# Editing a minibinder against ribonuclease VapC

The target is the bacterial ribonuclease VapC.

Target sequence: MKLVDTSSWVEYLRDRESEAGDTVEVLVLSGEAAWCDITLVELWQGVRGAREKRELAAMEDEIEHVPVDATVWRLASKLALRSREKGLTVPLSDLVIAACAVAHGLELEHCDKHFDALLPLAKAL

Starting binder sequence: NRKPGEKLTPEEIEQLEQSIASRKAYIETANELIAELRGEIARLKKEGTPEAKAKIAKDRKRIKFFQRKIKETEEAIAAIRKELAESQ

Predicted starting complex, target first:
Amino acid sequence: MKLVDTSSWVEYLRDRESEAGDTVEVLVLSGEAAWCDITLVELWQGVRGAREKRELAAMEDEIEHVPVDATVWRLASKLALRSREKGLTVPLSDLVIAACAVAHGLELEHCDKHFDALLPLAKAL
Amino acid sequence: NRKPGEKLTPEEIEQLEQSIASRKAYIETANELIAELRGEIARLKKEGTPEAKAKIAKDRKRIKFFQRKIKETEEAIAAIRKELAESQ
């Protein structure tokens, strides 16, 4: 099972014949795709039209939800401080998603370079 | 970085076995998509239009991508199995 970031979900949902979209397609069809609720909020922010709303709503019932629990929030807070100490400026959502993946022992599927720096920092905490 | 010969906990063993199962499911699904793309290529070859030829080229790129991902995933499974064997 992999946690999938917003960037890779967008590739899949927009039906891009990209490598990221193809990877997510296999994860969804194999039952190995997961998201956390902050990713779901970001996807709802970008949804357009009735068809996309129905598709995203159907996916909420099918895709595994990984909890953003107290452990995730504490790790995200530590990661926020650590990333600033390293000179990284990253969105709040990327901090929470990276912390969620590490706290639950999941690999992260993404196409956002922020995670290349964030994931090692989170694992060291 | 686990030292060679260090024993894994029962929880670590279960996590590695679950990781193998997840990767196997990924490979099975990727092979099914490759088979579907090969069937589509065979059908498109009979059309001969510029649109069909362009789709064939895209489908071939996707097959090569899935084949690469399958190989990487098989290598990851082999590495996990080696770790499990060395922990026993």

Every structure here is computed, and every verdict on binding comes from a prediction rather than a measurement.

## The middle of the first helix

Q: The binder's Thr29 rests against the target's Val26, Leu29 and Ser30, while its Glu36 makes no lasting contact. What do Thr29→Val and Glu36→Arg do?

A: They give a far better predicted binder, which becomes the best design so far. Val29 keeps the same neighbours, Arg36 forms a salt bridge with the target's Glu25, and the binder's Arg62 now reaches the target's Glu17. Valine swaps threonine's hydroxyl for a methyl, probably suiting this greasy patch, while arginine complements an acidic surface. Neither edit can be credited alone.

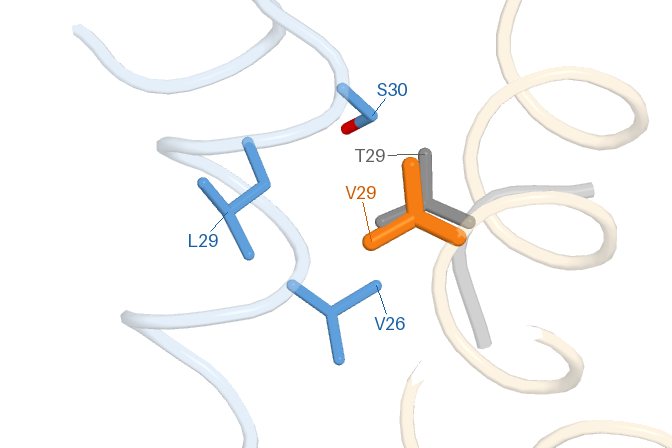
Thr29→Val beside the target's Val26, Leu29 and Ser30, with the old side chain gray, the new one orange and target residues blue. In every panel, a dashed line is a polar contact in that particular model; the text counts only contacts that most of the models share.

Q: The binder's Val29 covers that patch, Leu33 touches the target's Glu25 and Leu29, and Arg62 pairs with the target's Glu17 and Asp22. What follows from Val29→Gln, Leu33→Tyr and Arg62→Tyr?

A: The combination is predicted to be severely damaging and is dropped. No reliable bound arrangement emerges, so there are no new contacts to read. Polarity at 29, bulk at 33 or lost charge at 62 could each be responsible.

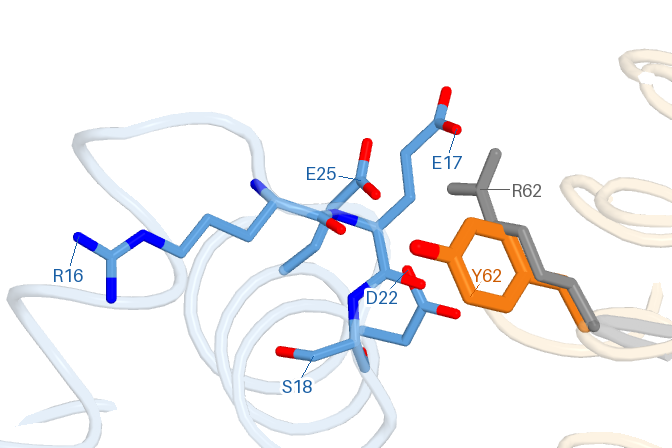
Arg62→Tyr, overlaid on the earlier design's pose, with the target's Arg16, Glu17, Ser18, Asp22 and Glu25.

## The two helices along the target's Glu19 to Glu32

Q: On the second helix, the binder's Phe65 lies against the target's Glu19 and Asp22. How does Phe65→His fare?

A: This is a much poorer predicted binder, and Phe65 stays. His65 still touches the target's Glu19 and hydrogen-bonds to its Thr23, but leaves its Asp22. The binder's Leu33 loses its packing, and its Lys69 sits near the target's like-charged Lys2. In this setting, the hydrogen bond apparently cannot repay those changes.

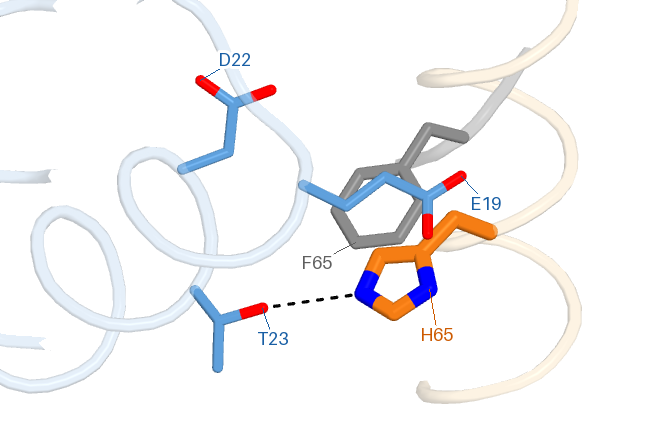
Phe65→His with the target's Glu19, Asp22 and Thr23.

Q: The binder's Ser22 hydrogen-bonds to the target's Glu32, and its Ala25 just grazes the target's Ser30. What about Ser22→Asn with Ala25→Leu?

A: Predicted binding falls sharply, so both edits are discarded. Asn22 keeps the hydrogen bond and leans on the target's Glu32, and Leu25 meets the target's Ser30, but the binder's Leu33 parts from the target's Leu29. Larger side chains here may prop the helix away from the surface.

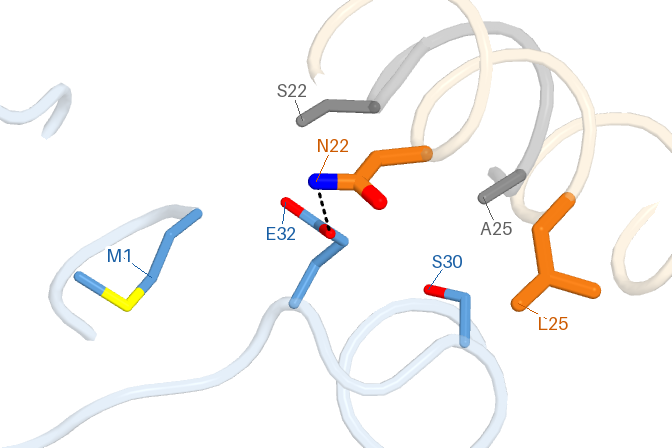
Ser22→Asn and Ala25→Leu near the target's Met1, Ser30 and Glu32.

Q: The binder's Tyr26 sits on the target's Val26 and Leu27. What does removing its hydroxyl with Tyr26→Phe do?

A: The edit is predicted to be advantageous and joins the best design so far. Phe26 touches the same residues. The likely explanation is that a plain ring suits these hydrocarbon side chains, with no hydroxyl to strip of water.

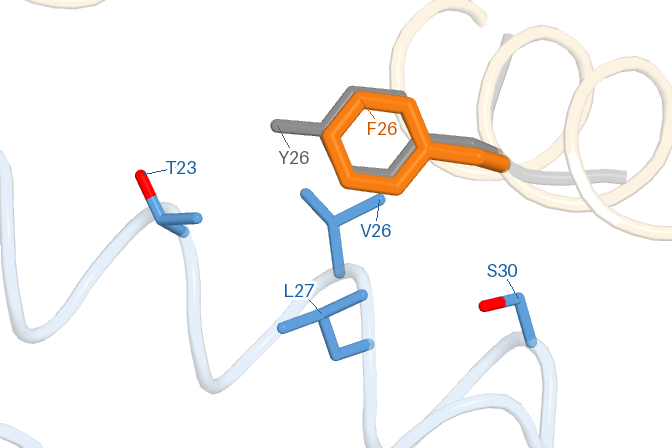
Tyr26→Phe with the target's Thr23, Val26, Leu27 and Ser30.

Q: With Phe26 in place, the binder's Phe65 still lies on the target's Glu19 and Asp22. How does Phe65→His do now?

A: The result is a poorer predicted binder, though the drop is smaller than before, and it is not kept. His65 touches the target's Glu19 and hydrogen-bonds to that residue's backbone and to the target's Thr23. Contact with the target's Asp22 again disappears, which may outweigh the polar gains when this edit comes alone.

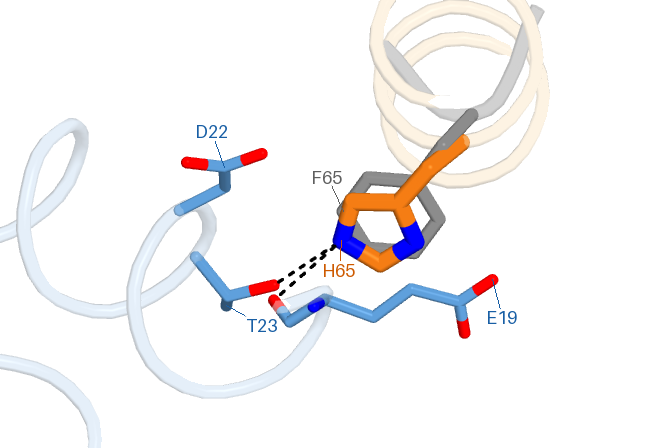
Phe65→His in the Phe26 design, beside the target's Glu19, Asp22 and Thr23.

Q: The binder's Arg23 pairs with the target's Glu107, Lys58 pairs with the target's Glu17, and Val29 occupies the greasy patch. What comes of Arg23→Gln, Val29→Ile and Lys58→Val?

A: These edits are predicted to be very damaging, and the best design so far stands. The complex cannot be modelled with confidence. Removing positive charges that face glutamates is a plausible cause, although isoleucine's extra carbon may also matter.

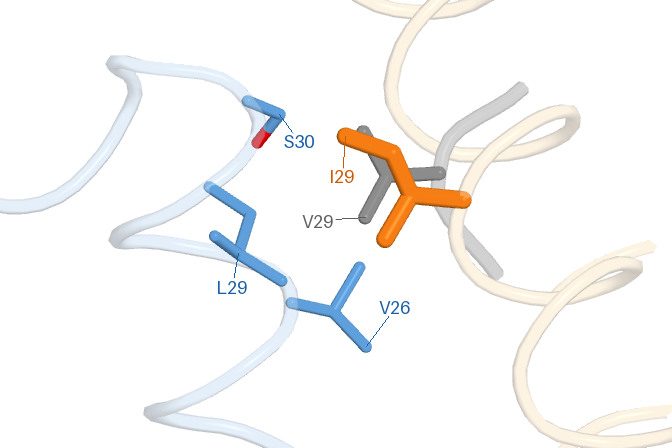
Val29→Ile with the target's Val26, Leu29 and Ser30.

Q: The binder's Phe26 contacts the target's Val26 and Leu27, and its Phe65 the target's Glu19 and Asp22. What if both rings grow, through Phe26→Trp and Phe65→Trp?

A: A far poorer predicted binder results, and both phenylalanines remain. Trp65 adds contact with the target's Thr23, but Trp26 loses the target's Leu27. The binder's Arg23 salt bridge also goes, along with packing by its Ser22 and Ala30. One or both rings may be too bulky for the first helix to seat closely.

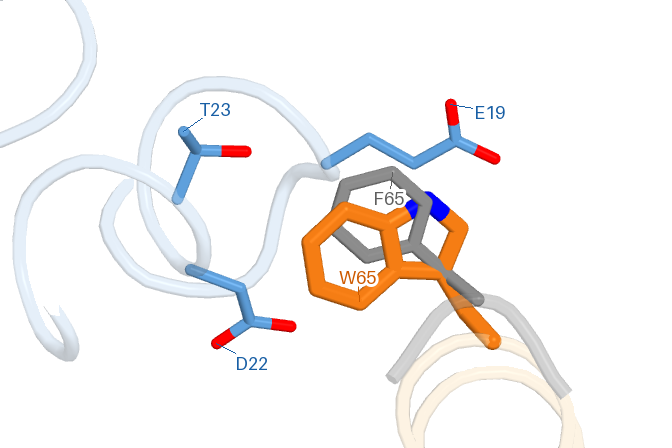
Phe65→Trp against the target's Glu19, Asp22 and Thr23.

Q: The binder's Ser22 touches and hydrogen-bonds to the target's Glu32, while Arg23 bridges to the target's Glu107. What is the effect of Ser22→Lys and Arg23→His?

A: The pair is predicted to be strongly damaging and is left behind. Lys22 touches the target's Glu32 without a hydrogen bond or salt bridge, His23 finds no steady partner, and the binder's Ala30 leaves the target's Val26. Histidine, shorter and mostly uncharged, probably cannot replace arginine here, and a lysine near a glutamate does not guarantee a pairing.

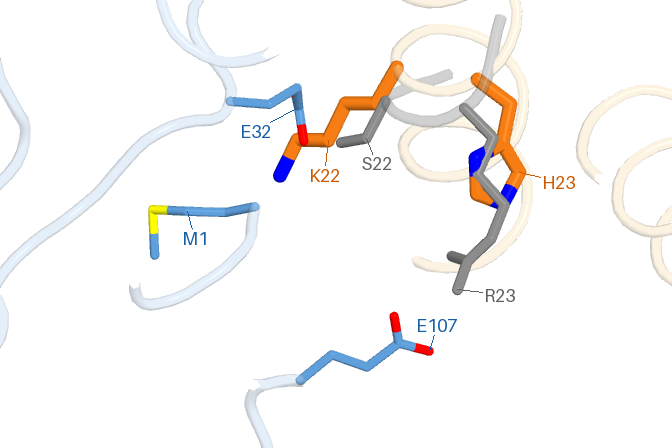
Ser22→Lys and Arg23→His near the target's Met1, Glu32 and Glu107.

## The second helix

Q: The binder's Ser87, near the end of the chain, has no regular contact with the target. What does Ser87→Asn change?

A: It is predicted to be tolerated, with essentially no difference, and is not adopted. Asn87 has no partner either, so the interface presumably does not sense it.

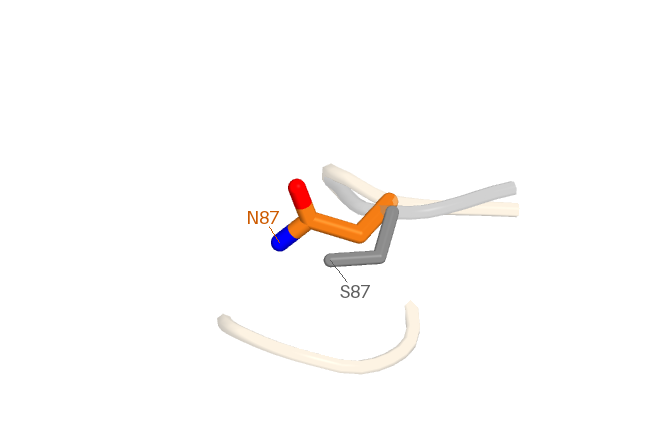
Ser87→Asn, with no target residue near enough to draw.

Q: The binder's Gln15 makes no lasting contact, Phe65 touches the target's Glu19 and Asp22, and Phe66 touches the target's Asp22 and Val26. What happens with Gln15→His, Phe65→His and Phe66→Ile?

A: Together they make a better predicted binder, and all three enter the best design so far. His15 stays out of contact, His65 hydrogen-bonds to the target's Glu19 backbone and Thr23, and Ile66 keeps only the target's Asp22. The binder's Leu33 shifts from the target's Glu25 to its Asp22. The binder's Arg62 gains a hydrogen bond to the target's Glu17 backbone, and the binder's Lys69 a salt bridge to the target's Glu109.

Since His65 alone lowers predicted binding twice, its company evidently matters. Perhaps the smaller Ile66 lets the helix settle into better polar contacts, but no design tests that edit separately.

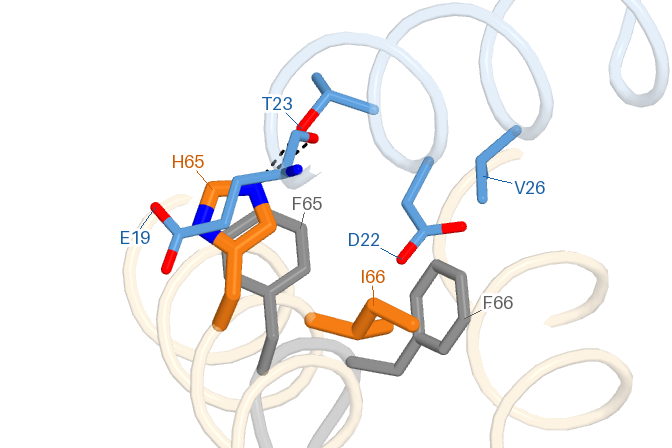
Phe65→His and Phe66→Ile with the target's Glu19, Asp22, Thr23 and Val26.

Q: The binder's Arg23 pairs with the target's Glu107, and its Arg62 with the target's Glu17 and Asp22. Where do Arg23→His and Arg62→Leu lead?

A: They lead to a much poorer predicted binder with no trustworthy docked structure, so both arginines stay. Neither replacement offers arginine's reach or dependable charge, which this acidic surface seems to need. Each loss's share is unknown.

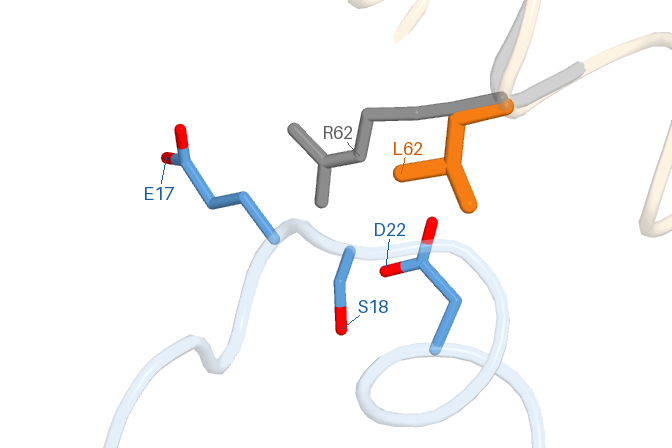
Arg62→Leu, superimposed on the earlier design's pose, with the target's Glu17, Ser18 and Asp22.

## The edge of the interface and beyond

Q: The binder's Asn1, in a loop, and Ala21 and Lys24, on the first helix, have no steady target partners. How do Asn1→Ser, Ala21→Ser and Lys24→Gln fare?

A: Predicted binding is about level, and the best design so far is unchanged. The replacements also stay clear of the target, which probably explains the indifference.

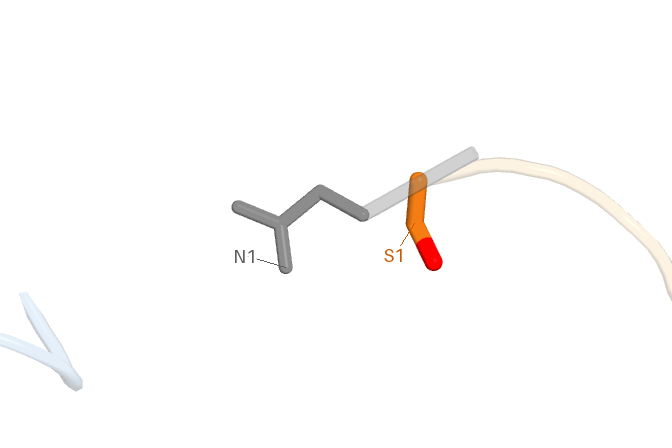
Asn1→Ser, with no target residue within drawing range.

Q: Neither the binder's Glu11 nor its Lys61 consistently touches the target. What of Glu11→Ala with Lys61→Arg?

A: The edits are predicted to be tolerated but are not retained. Neither new residue engages the target. Even beside the binder's Arg62, an arginine seems to add nothing without a partner.

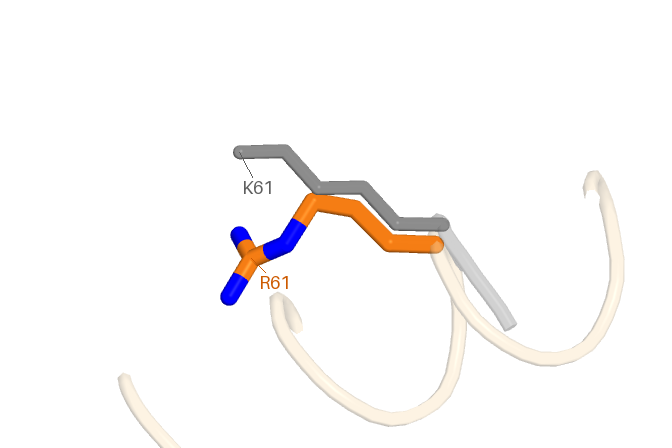
Lys61→Arg, with no target residue close enough to show.

Q: The binder's Pro50, on the second helix, lacks stable target contact, as do Glu11 and Lys24. What results from Glu11→Ala, Lys24→Gln and Pro50→Lys?

A: The design is neither a better nor a poorer predicted binder, and is set aside. No new side chain holds on to the target, so these positions appear permissive.

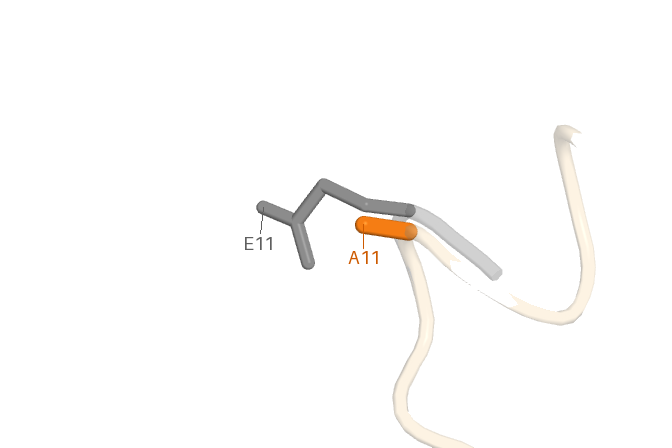
Glu11→Ala, with no target residue nearby to display.

Q: The binder's Glu51 and Asp59, both on the second helix, make no persistent target contact. What do Glu51→Ala and Asp59→Leu bring?

A: They are predicted to be damaging and are not carried forward. Neither new residue contacts the target, yet the binder's Lys55 and Lys58 both release the target's Glu17. New contacts from the binder's Leu33 to the target's Val26, and from its His65 to the target's Glu19, apparently do not compensate. The removed acids may help position those lysines, though the contacts do not establish this.

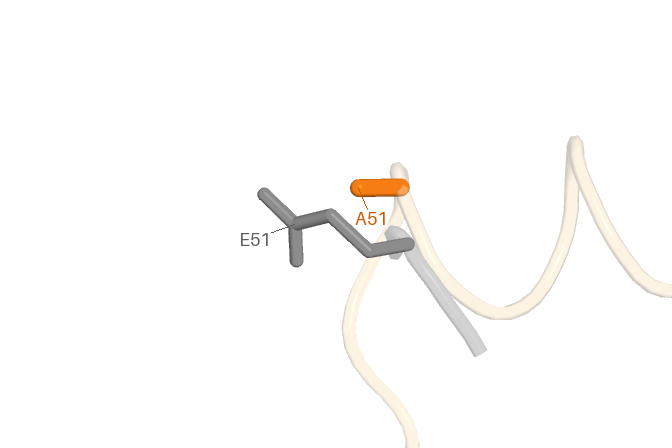
Glu51→Ala, with no target residue close enough to include.

## The whole interface

The best design overall carries Gln15→His, Tyr26→Phe, Thr29→Val, Glu36→Arg, Phe65→His and Phe66→Ile. It is a far better predicted binder than the start, with a confidently modelled interface.

Final binder sequence: NRKPGEKLTPEEIEHLEQSIASRKAFIEVANELIARLRGEIARLKKEGTPEAKAKIAKDRKRIKHIQRKIKETEEAIAAIRKELAESQ

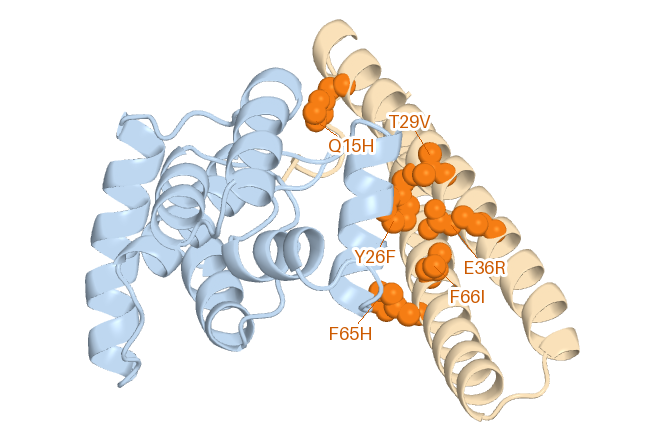
The final complex, with the target pale blue, the binder pale orange and side chains changed from the start as orange spheres.

The predictions favor a modestly sized hydrophobic centre. The binder's Phe26, Val29 and Ala30 cover the target's patch of Val26, Leu27, Leu29 and Ser30, with phenylalanine preferred to tyrosine at 26.

Around it, they favor long, positive side chains facing acids. The binder's Arg23 meets the target's Glu107, Arg36 its Glu25, Arg68 its Glu19 and Lys69 its Glu109. The binder's Lys55, Lys58 and Arg62 converge on the target's Glu17, with Arg62 also reaching its Asp22. A small hydrogen-bonding residue suits binder position 22, opposite the target's Glu32. The binder's Leu33 and Ile66 rest on the target's Asp22, and its His65 is favored only alongside Ile66 and His15.

The predictions argue against combinations that remove the binder's Arg23 or Arg62, enlarge positions 22 and 25, put tryptophan at 26 and 65, or strip the acids from 51 and 59. Most of these edits come in groups, so the warnings apply more firmly to the groups than to any single edit.